# A nanobody against a DUF306 domain-containing protein

The target, a DUF306 domain-containing protein from Spirosoma: MKTGIIAILAMMLCFGCEQAQDSPSTITDPQQLLGDWRLINPASSFKTTLSVGIDQPSGGTVSGIYSLKFTGDAAVNTYITTALLVNSATGSIDVSAITTTKVAGSPDAMLFEQSYYTKLKAATRYELTSPNTLRLYSGSSTSDRLIFEKLN

The starting binder, a 126-residue nanobody: QVQLVESGGGPVEAGGSLRLSCAASGRTLENYNVAWFRQAPGKEREFLSVLFARFTTASIADSVKGRFTMSRDPAKITVYLQMNGLKPEDTAVYYCAAAPRGELGSYYYTEEGYDWGQGTQVTVSS

Structure prediction before any mutation:
């Protein structure tokens, strides 16, 4: 009897629905933040990078908080700070005061760098819009966001 | 430095509830990380919870998760610690602590970097 073939075709259509339901939870996985990123917004000729690593402070008492180390090159200086991932489900972060080198550069490069530090320090939320695109927001304005592309 | 005033402590029966309040003299706590600690007699100060500046959901220590919650009023003048299901081992002096945003880093659970209130006594009878 050939009637069973039609039933098999109907079951194949359900696979697409299962695939579509998994995307949002995997994008917020904090391990996908780890690695090296290049700033693409705001756009400039200045090299600006973000390297995300694990910071492992002893004595943490709250499960679900992850301590990350942020390092990189701004336009003129290098920098380091700690970022606490306060809630990975919402992408909530808290960025500490930034320690930098103190090298002088051109006025335009130093202005761009200070703007970058201001936005990085103000970030309260991250978003992985793809495995290769990271966005950091201060919570009020899209014009204050930082957009990074993963380095290969 | 910020000056903090705690209130709402006192005696309570086991199984009961208590709500502690913390406010800064003459200012809001909007741009402050605010934490609650407690210290039982002869013990080290114990971290309980922190509400990071600009966040609405507090982070609660695993030891009191499910019983204690922390919040900030909408005007961000007062921070609260709600304590439910109180036990005799919760007897302690409870401290509010505050630090400007960005100054704690990974050390949110330690005493370093905070300005402290005088504390309020909570006594849970069996």
């Amino acid at each position: 009897m050939k009637t069973g073939i039609i039933a098999i075709l109907a079951m194949m259509l359900c696979f697409g629905c299962e695939q579509a339901q998994d995307s949002p939870s995997t994008i917020t996985d904090p391990q996908q933040l780890l690695g090296d990123w290049r700033l693409i917004n705001p756009a400039s000729s200045f090299k600006t990078t973000l390297s995300v690593g694990i910071d492992q402070p002893s004595g943490g008492t709250v499960s679900g908080i992850y301590s990350l180390k942020f390092t990189g090159d701004a336009a003129v200086n290098t920098y380091i700070t700690t970022a606490l991932l306060v809630n990975s489900a919402t992408g909530s972060i808290d960025v500490s005061a930034i320690t930098t080198t103190k090298v002088a550069g051109s006025p335009d490069a130093m202005l761009f760098e200070q703007s970058y530090y201001t936005k990085l320090k103000a970030a309260t939320r991250y978003e992985l819009t793809s495995p290769n695109t990271l966005r950091l927001y201060s919570g009020s304005s899209t014009s204050d966001r930082l957009i990074f592309e993963k380095l290969n | 430095q910020v000056q903090l005033v705690e209130s709402g402590g006192g005696p309570v029966e086991a199984g009961g509830s208590l709500r502690l309040s913390c406010a800064a003299s003459g200012r809001t706590l909007e741009n402050y990380n605010v934490a609650w600690f407690r210290q039982a007699p002869g013990k080290e100060r114990e971290f309980l919870s922190v509400l990071f500046a600009r966040f609405t959901t507090a982070s609660i220590a695993d030891s009191v998760k499910g019983r204690f919650t922390m919040s900030r009023d909408p005007a961000k003048i007062t921070v609260y610690l709600q304590m439910n299901g109180l036990k005799p081992e919760d007897t302690a002096v409870y401290y509010c602590a505050a630090a400007p945003r960005g100054e704690l880093g990974s050390y949110y659970y330690t005493e370093e970097g905070y300005d402290w209130g005088q504390g309020t006594q909570v006594t849970v009878s069996s």

Numbering is sequential along each chain, not by an antibody scheme. All structures and binding changes described here come from computation, with nothing measured at the bench.

The site spans strands and a neighboring loop. On the strands, binder Phe52 and Phe55 of CDR2 cover a patch around target Val86, while Arg101 of CDR3 pairs with target Asp94. Along the target loop, Gly59 and Gly60 meet binder Tyr109, Val62 meets the binder's framework residue Phe47, and Thr61 and Ser63 form hydrogen bonds with binder Asp62.

Each mutant carries replacements in the binder and is compared with the parent sequence, meaning the best design so far.

## Arginine 101 to aspartate, glycine 102 to asparagine

Predicted binding is essentially unchanged, and the parent stays. Asp101 gives up the salt bridge to target Asp94 and puts a like charge beside it. Asn102 may compensate: it keeps the backbone hydrogen bond to target Ala97, adds one to the Val95 backbone and rests against Lys121.

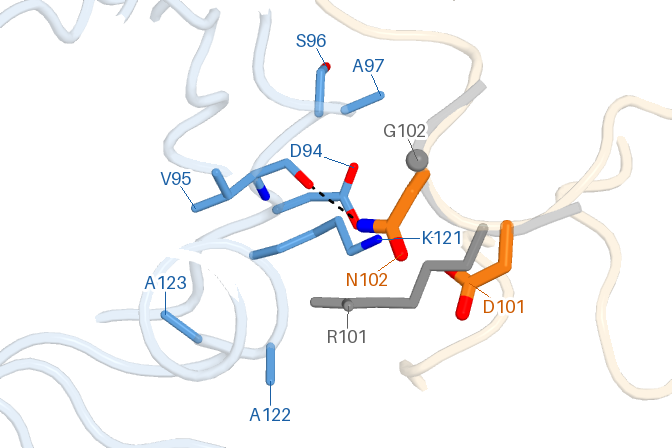
Arginine 101 to aspartate and glycine 102 to asparagine near target Asp94 and Lys121, with old side chains gray, new ones orange and target residues blue. Here and below, any dashes link polar atoms that lie close in one sampled model; a bond that most other predictions lack is treated as absent in the text.

## Phenylalanine 55 to valine, glycine 105 to serine, serine 106 to threonine

This mutant shows a large predicted loss. In the parent, Phe55 covers target Val86, Ser92, Ile93 and Thr124, the Gly105 backbone bonds to target Ser96, and Ser106 to target Asp55 and Ser67. The mutant cannot be placed reliably, so the responsible replacement is unknown.

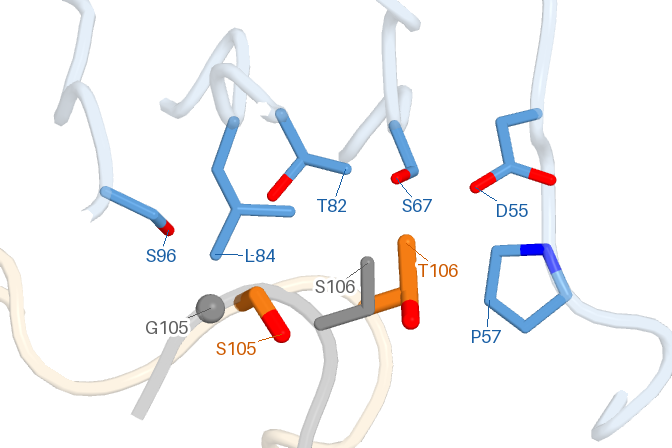
Serine 106 to threonine and glycine 105 to serine, with target Asp55, Ser67 and Ser96.

## Serine 59 to threonine, glycine 102 to proline, tyrosine 108 to glutamate

A large loss is predicted, with no dependable binding geometry. Proline lacks an amide hydrogen and could disturb the backbone bond to target Ala97, while glutamate brings charge where Tyr108 lay against nonpolar target Ile65 and Leu84.

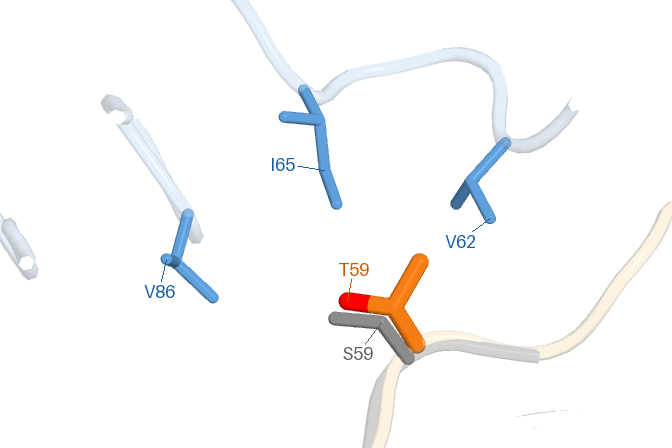
Serine 59 to threonine, superimposed on the parent pose beside target Val62, Ile65 and Val86.

## Tyrosine 108 to glutamate, tyrosine 109 to phenylalanine

The pair brings a large predicted loss and an uncertain pose. Phenylalanine preserves the ring that lay on target Gly59 and Gly60, so a carboxylate facing target Ile65 and Leu84 is the likelier cause, though neither replacement is tested alone.

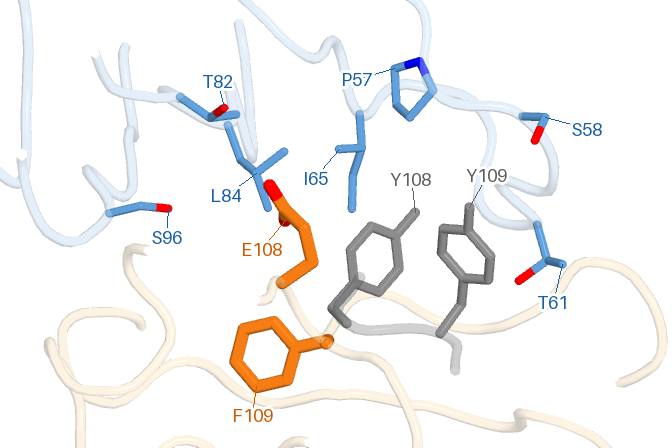
Tyrosine 108 to glutamate and tyrosine 109 to phenylalanine, superimposed on the parent pose near target Thr61, Ile65 and Leu84.

## Arginine 54 to methionine, serine 59 to phenylalanine

Predicted binding falls steeply. Arg54 originally leans on target Thr124, and Ser59 grazes target Val62, Ile65 and Val86. A phenyl ring may be too bulky there, but no trustworthy complex emerges to show it.

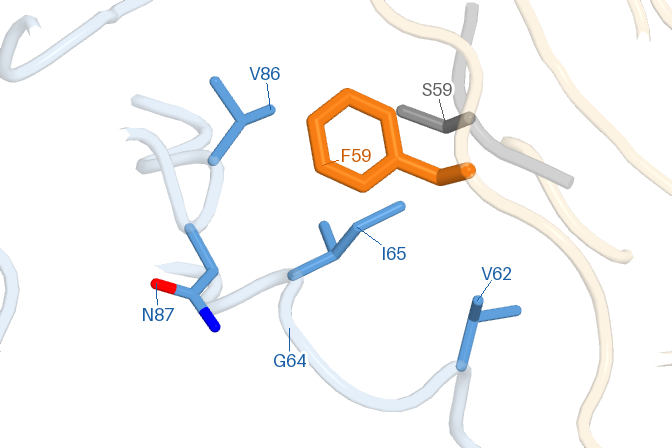
Serine 59 to phenylalanine among target Val62, Ile65 and Val86.

## Serine 59 to isoleucine, glycine 105 to arginine, tyrosine 108 to leucine

The outcome is a large predicted loss, with the pose unresolved. Isoleucine adds bulk near target Val62, arginine adds a long side chain where the backbone approaches target Ser96, and leucine removes the ring from target Ile65 and Leu84. Any of these could spoil the fit.

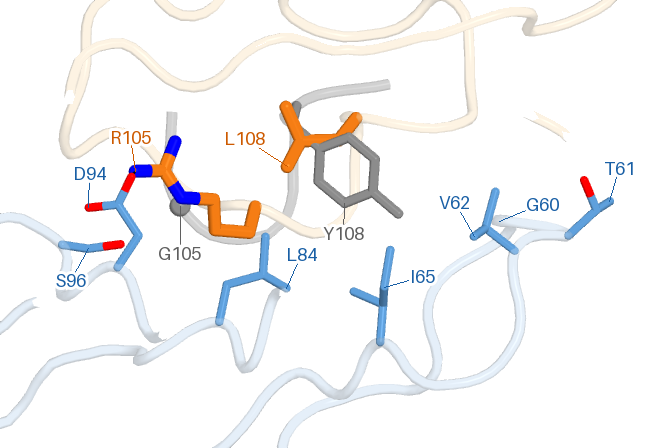
Tyrosine 108 to leucine and glycine 105 to arginine, with target Ile65, Leu84 and Ser96.

## Phenylalanine 55 to tyrosine, glycine 102 to isoleucine, tyrosine 108 to tryptophan

Here too the predicted loss is large. Each replacement enlarges a residue already in contact, at target Val86, Ala97 and Ile65 respectively. Crowding is plausible, although the mutant has no reliable pose to inspect.

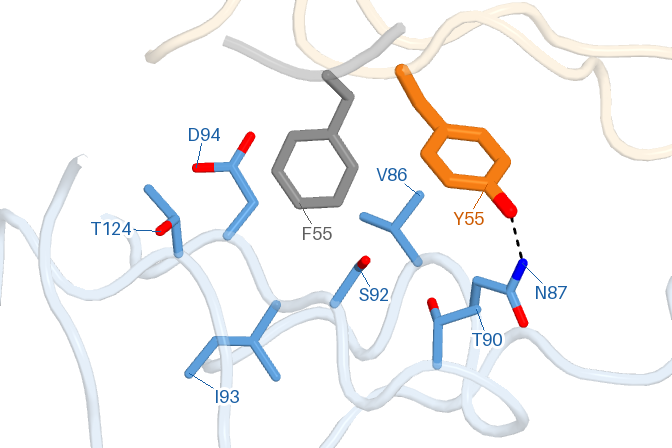
Phenylalanine 55 to tyrosine beside target Val86, Ser92 and Thr124.

## Alanine 53 to proline, arginine 54 to glycine, glycine 105 to tyrosine

This combination gives a large predicted loss and no settled pose. Ala53 has no persistent contact, but proline followed by glycine could reshape CDR2. Alternatively, tyrosine may not fit where Gly105 bonds to target Ser96.

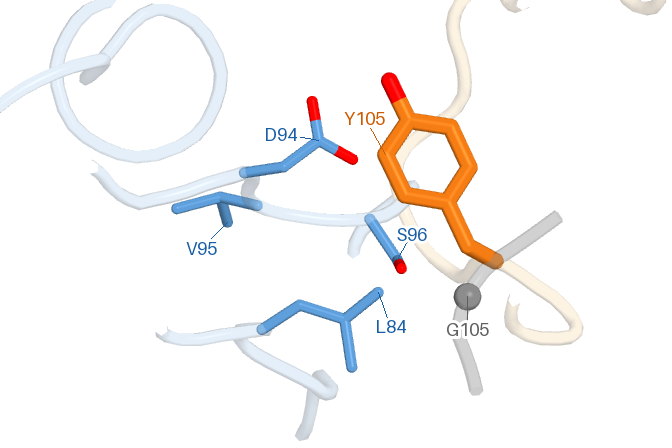
Glycine 105 to tyrosine, superimposed on the parent pose near target Leu84, Asp94 and Ser96.

## Serine 106 to arginine, tyrosine 108 to phenylalanine, tyrosine 109 to arginine

A loss is predicted, though a less severe one. Long cations replace a serine bonded to target Asp55 and Ser67 and a ring lying on target Gly59 and Gly60. They may suit this surface poorly, but their placement is uncertain.

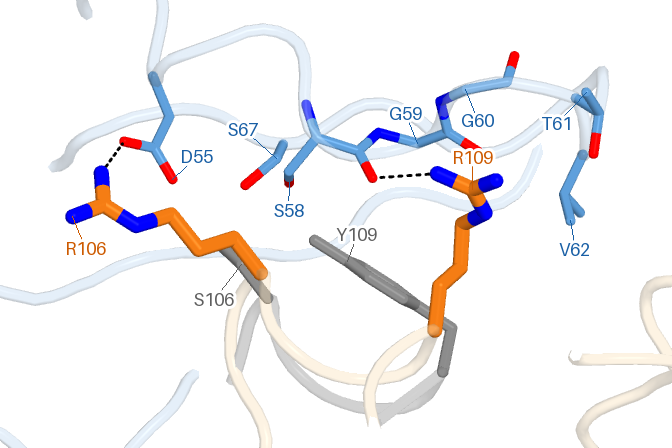
Tyrosine 109 to arginine and serine 106 to arginine, with target Asp55, Gly59, Gly60 and Ser67.

## Phenylalanine 55 to tyrosine, glycine 102 to isoleucine

Even without the earlier tryptophan at 108, these replacements produce a large predicted loss. The added hydroxyl may be unwelcome near target Val86, or isoleucine may strain the backbone that meets target Ala97. With no dependable pose, both remain possible.

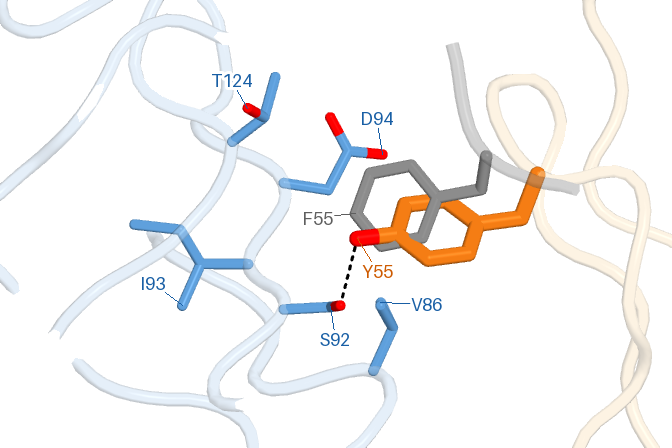
Phenylalanine 55 to tyrosine near target Val86, Ile93 and Asp94.

## Glycine 102 to asparagine, serine 106 to aspartate

The mutant registers a predicted loss, and its pose is unclear. Asn102 is tolerated alongside Asp101, so suspicion falls on Asp106, which could repel target Asp55 where serine offered a hydrogen bond.

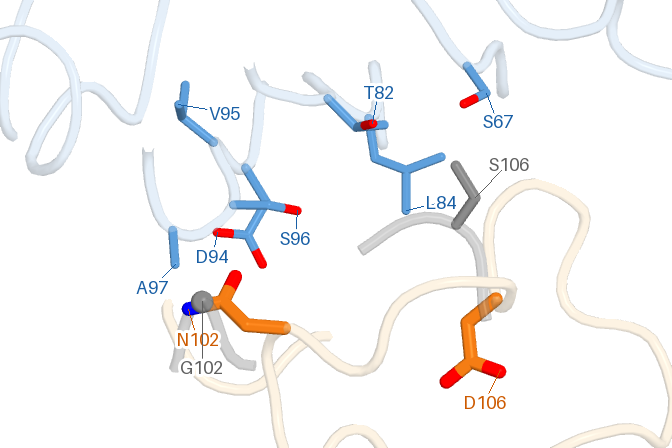
Serine 106 to aspartate and glycine 102 to asparagine, with target Ser67, Leu84 and Ala97.

## Phenylalanine 55 to valine, arginine 101 to lysine, tyrosine 109 to histidine

A predicted gain makes this mutant the parent sequence. Of the phenylalanine's partners, Val55 retains only target Ser92. Lys101 bonds to the backbone of target Lys121 and lies against Ala122, without arginine's salt bridge in this model. His109 leaves the target glycines and just brushes Thr61. These sparser contacts do not explain the gain, but the result suggests that Val55 alone did not cause the earlier loss.

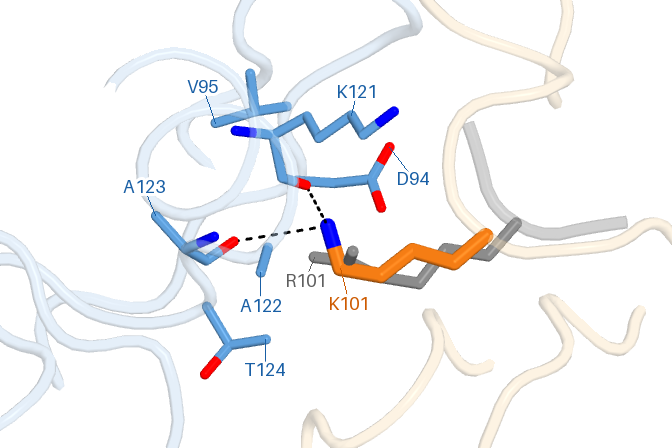
Arginine 101 to lysine near target Asp94, Lys121 and Ala122.

## Asparagine 33 to methionine, phenylalanine 52 to arginine

Against the new parent, the predicted loss is large and the pose indeterminate. Asn33 of CDR1 only skims target Asp94, whereas Phe52 covers target Leu84, Val86 and Asp94. Burying a charge against the two aliphatic residues is probably costly, even with an acid nearby.

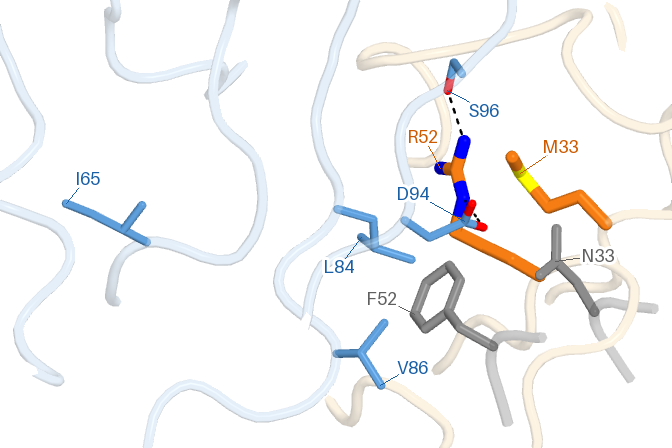
Phenylalanine 52 to arginine and asparagine 33 to methionine, with target Leu84, Val86 and Asp94.

## Asparagine 33 to methionine, serine 106 to tyrosine

This pair yields a predicted gain and is carried forward. Where serine bonded to target Ser67, Tyr106 spreads across target Pro57, Gly59, Gly60, Ser67 and Leu84 and bonds to the Gly59 backbone. Elsewhere, binder Ser59 settles against target Val62, while Gly102 loses its bond to target Ala97.

Met33 makes no lasting contact, so the ring probably supplies the gain. Tolerance of methionine here also implicates Arg52 in the preceding loss.

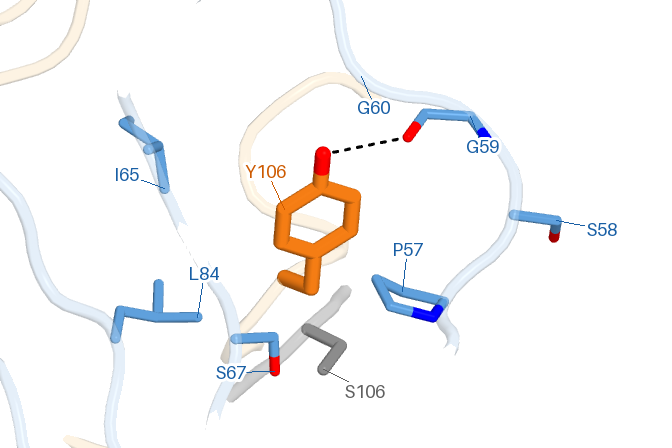
Serine 106 to tyrosine among target Pro57, Gly59, Gly60, Ser67 and Leu84.

## Alanine 53 to serine, serine 59 to valine

These small replacements cause a large predicted loss. Locally little changes: Ser53 still grazes target Thr124, and Val59 still meets target Val62. However, binder Phe47 loses that same valine, and binder Asp62 loses hydrogen bonds to target Thr61 and Ser63. The branched side chain may push the target loop away from the framework.

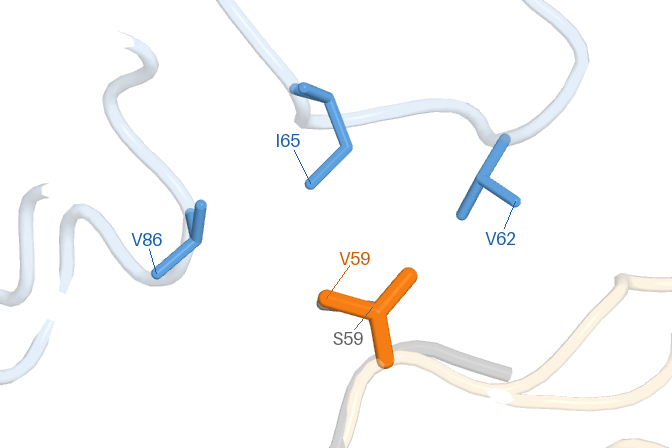
Serine 59 to valine beside target Val62, Ile65 and Val86.

## Arginine 54 to glycine, alanine 58 to proline

The result is a predicted gain, and both replacements enter the parent sequence. Contacts offer no explanation, since position 54 remains marginal to target Thr124 and position 58 has no stable partner. Glycine and proline may instead favor a suitable CDR2 conformation.

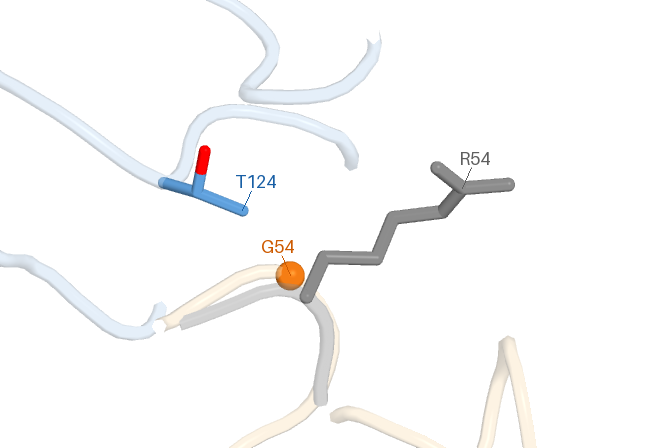
Arginine 54 to glycine near target Thr124.

## Threonine 57 to aspartate, histidine 109 to tyrosine

Predicted binding holds about level, so neither replacement is kept. Asp57 bonds to target Thr90 and Ser92 where threonine made only glancing contact, and Tyr109 extends from target Gly60 to Gly59 and Thr61. Binder Tyr108 gains a bond to the target Val62 backbone, but Tyr106 loses target Gly59. Competition between rings and the cost of desolvating aspartate may offset the additions.

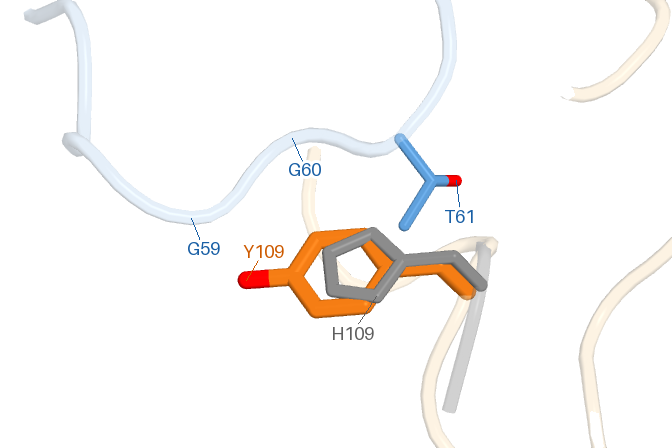
Histidine 109 to tyrosine beside target Gly59, Gly60 and Thr61.

## Tyrosine 106 to serine, histidine 109 to arginine

A large predicted loss follows. Ser106 bonds to target Ser67 and touches Pro57 but surrenders the ring's broad coverage, and Arg109 merely skirts the loop where histidine rested on target Gly60. Binder Ser59 also releases target Val62, and binder Asp62 loses its bonds to target Ser63. This fits a role for Tyr106 in holding the loop, though arginine may share the blame.

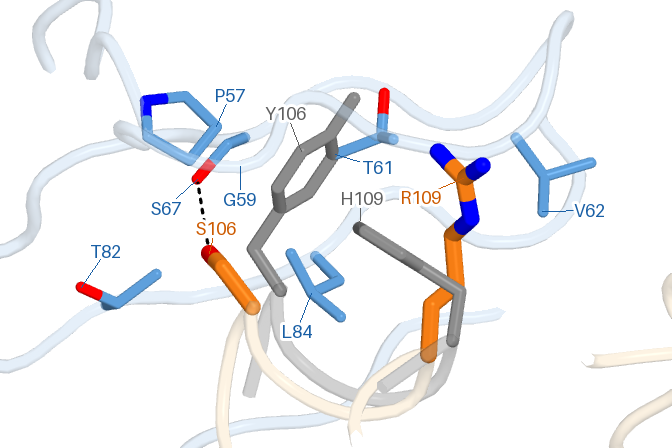
Tyrosine 106 to serine and histidine 109 to arginine, with target Pro57, Gly59, Thr61 and Ser67.

## What the target asks of a binder

The best design overall: QVQLVESGGGPVEAGGSLRLSCAASGRTLENYMVAWFRQAPGKEREFLSVLFAGVTTPSIADSVKGRFTMSRDPAKITVYLQMNGLKPEDTAVYYCAAAPKGELGYYYHTEEGYDWGQGTQVTVSS

It carries Met33, Gly54, Val55, Pro58, Lys101, Tyr106 and His109, with a confidently modelled interface and a large predicted gain over the start.

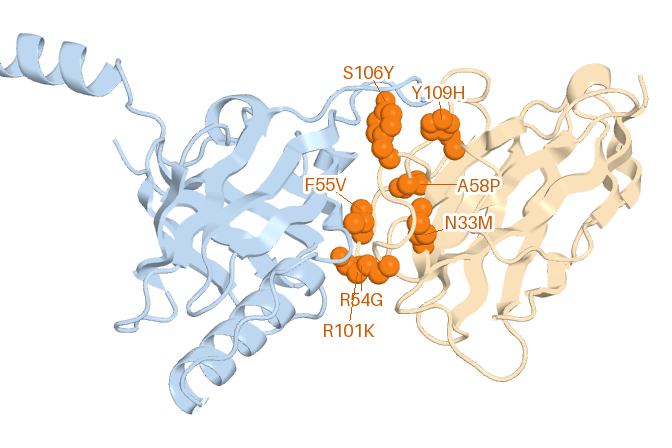
The final complex, target pale blue and binder pale orange, with side chains that differ from the start as orange spheres.

On the strands, the predictions favor a nonpolar ring at binder position 52, over target Leu84 and Val86, while valine suffices at 55. Lys101 forms a salt bridge with target Asp94 in the final model and bonds to the target backbone at Val95 and Lys121, although a positive charge appears dispensable when Asn102 is present.

Along the target loop, they favor binder Tyr106 across Gly59, Gly60 and the adjoining Ser67 and Leu84, binder Tyr108 against Val62 and Ile65, and histidine or tyrosine at binder position 109. A small serine at binder position 59 appears to let framework Phe47 and Asp62 hold target residues 61 to 63.

The predictions disfavor arginine at binder position 52 or 109, charge at 106, larger residues at 59, proline or isoleucine at 102, and every replacement tried for Gly105 or Tyr108. Each was tested only in combination, so these cautions remain inferences.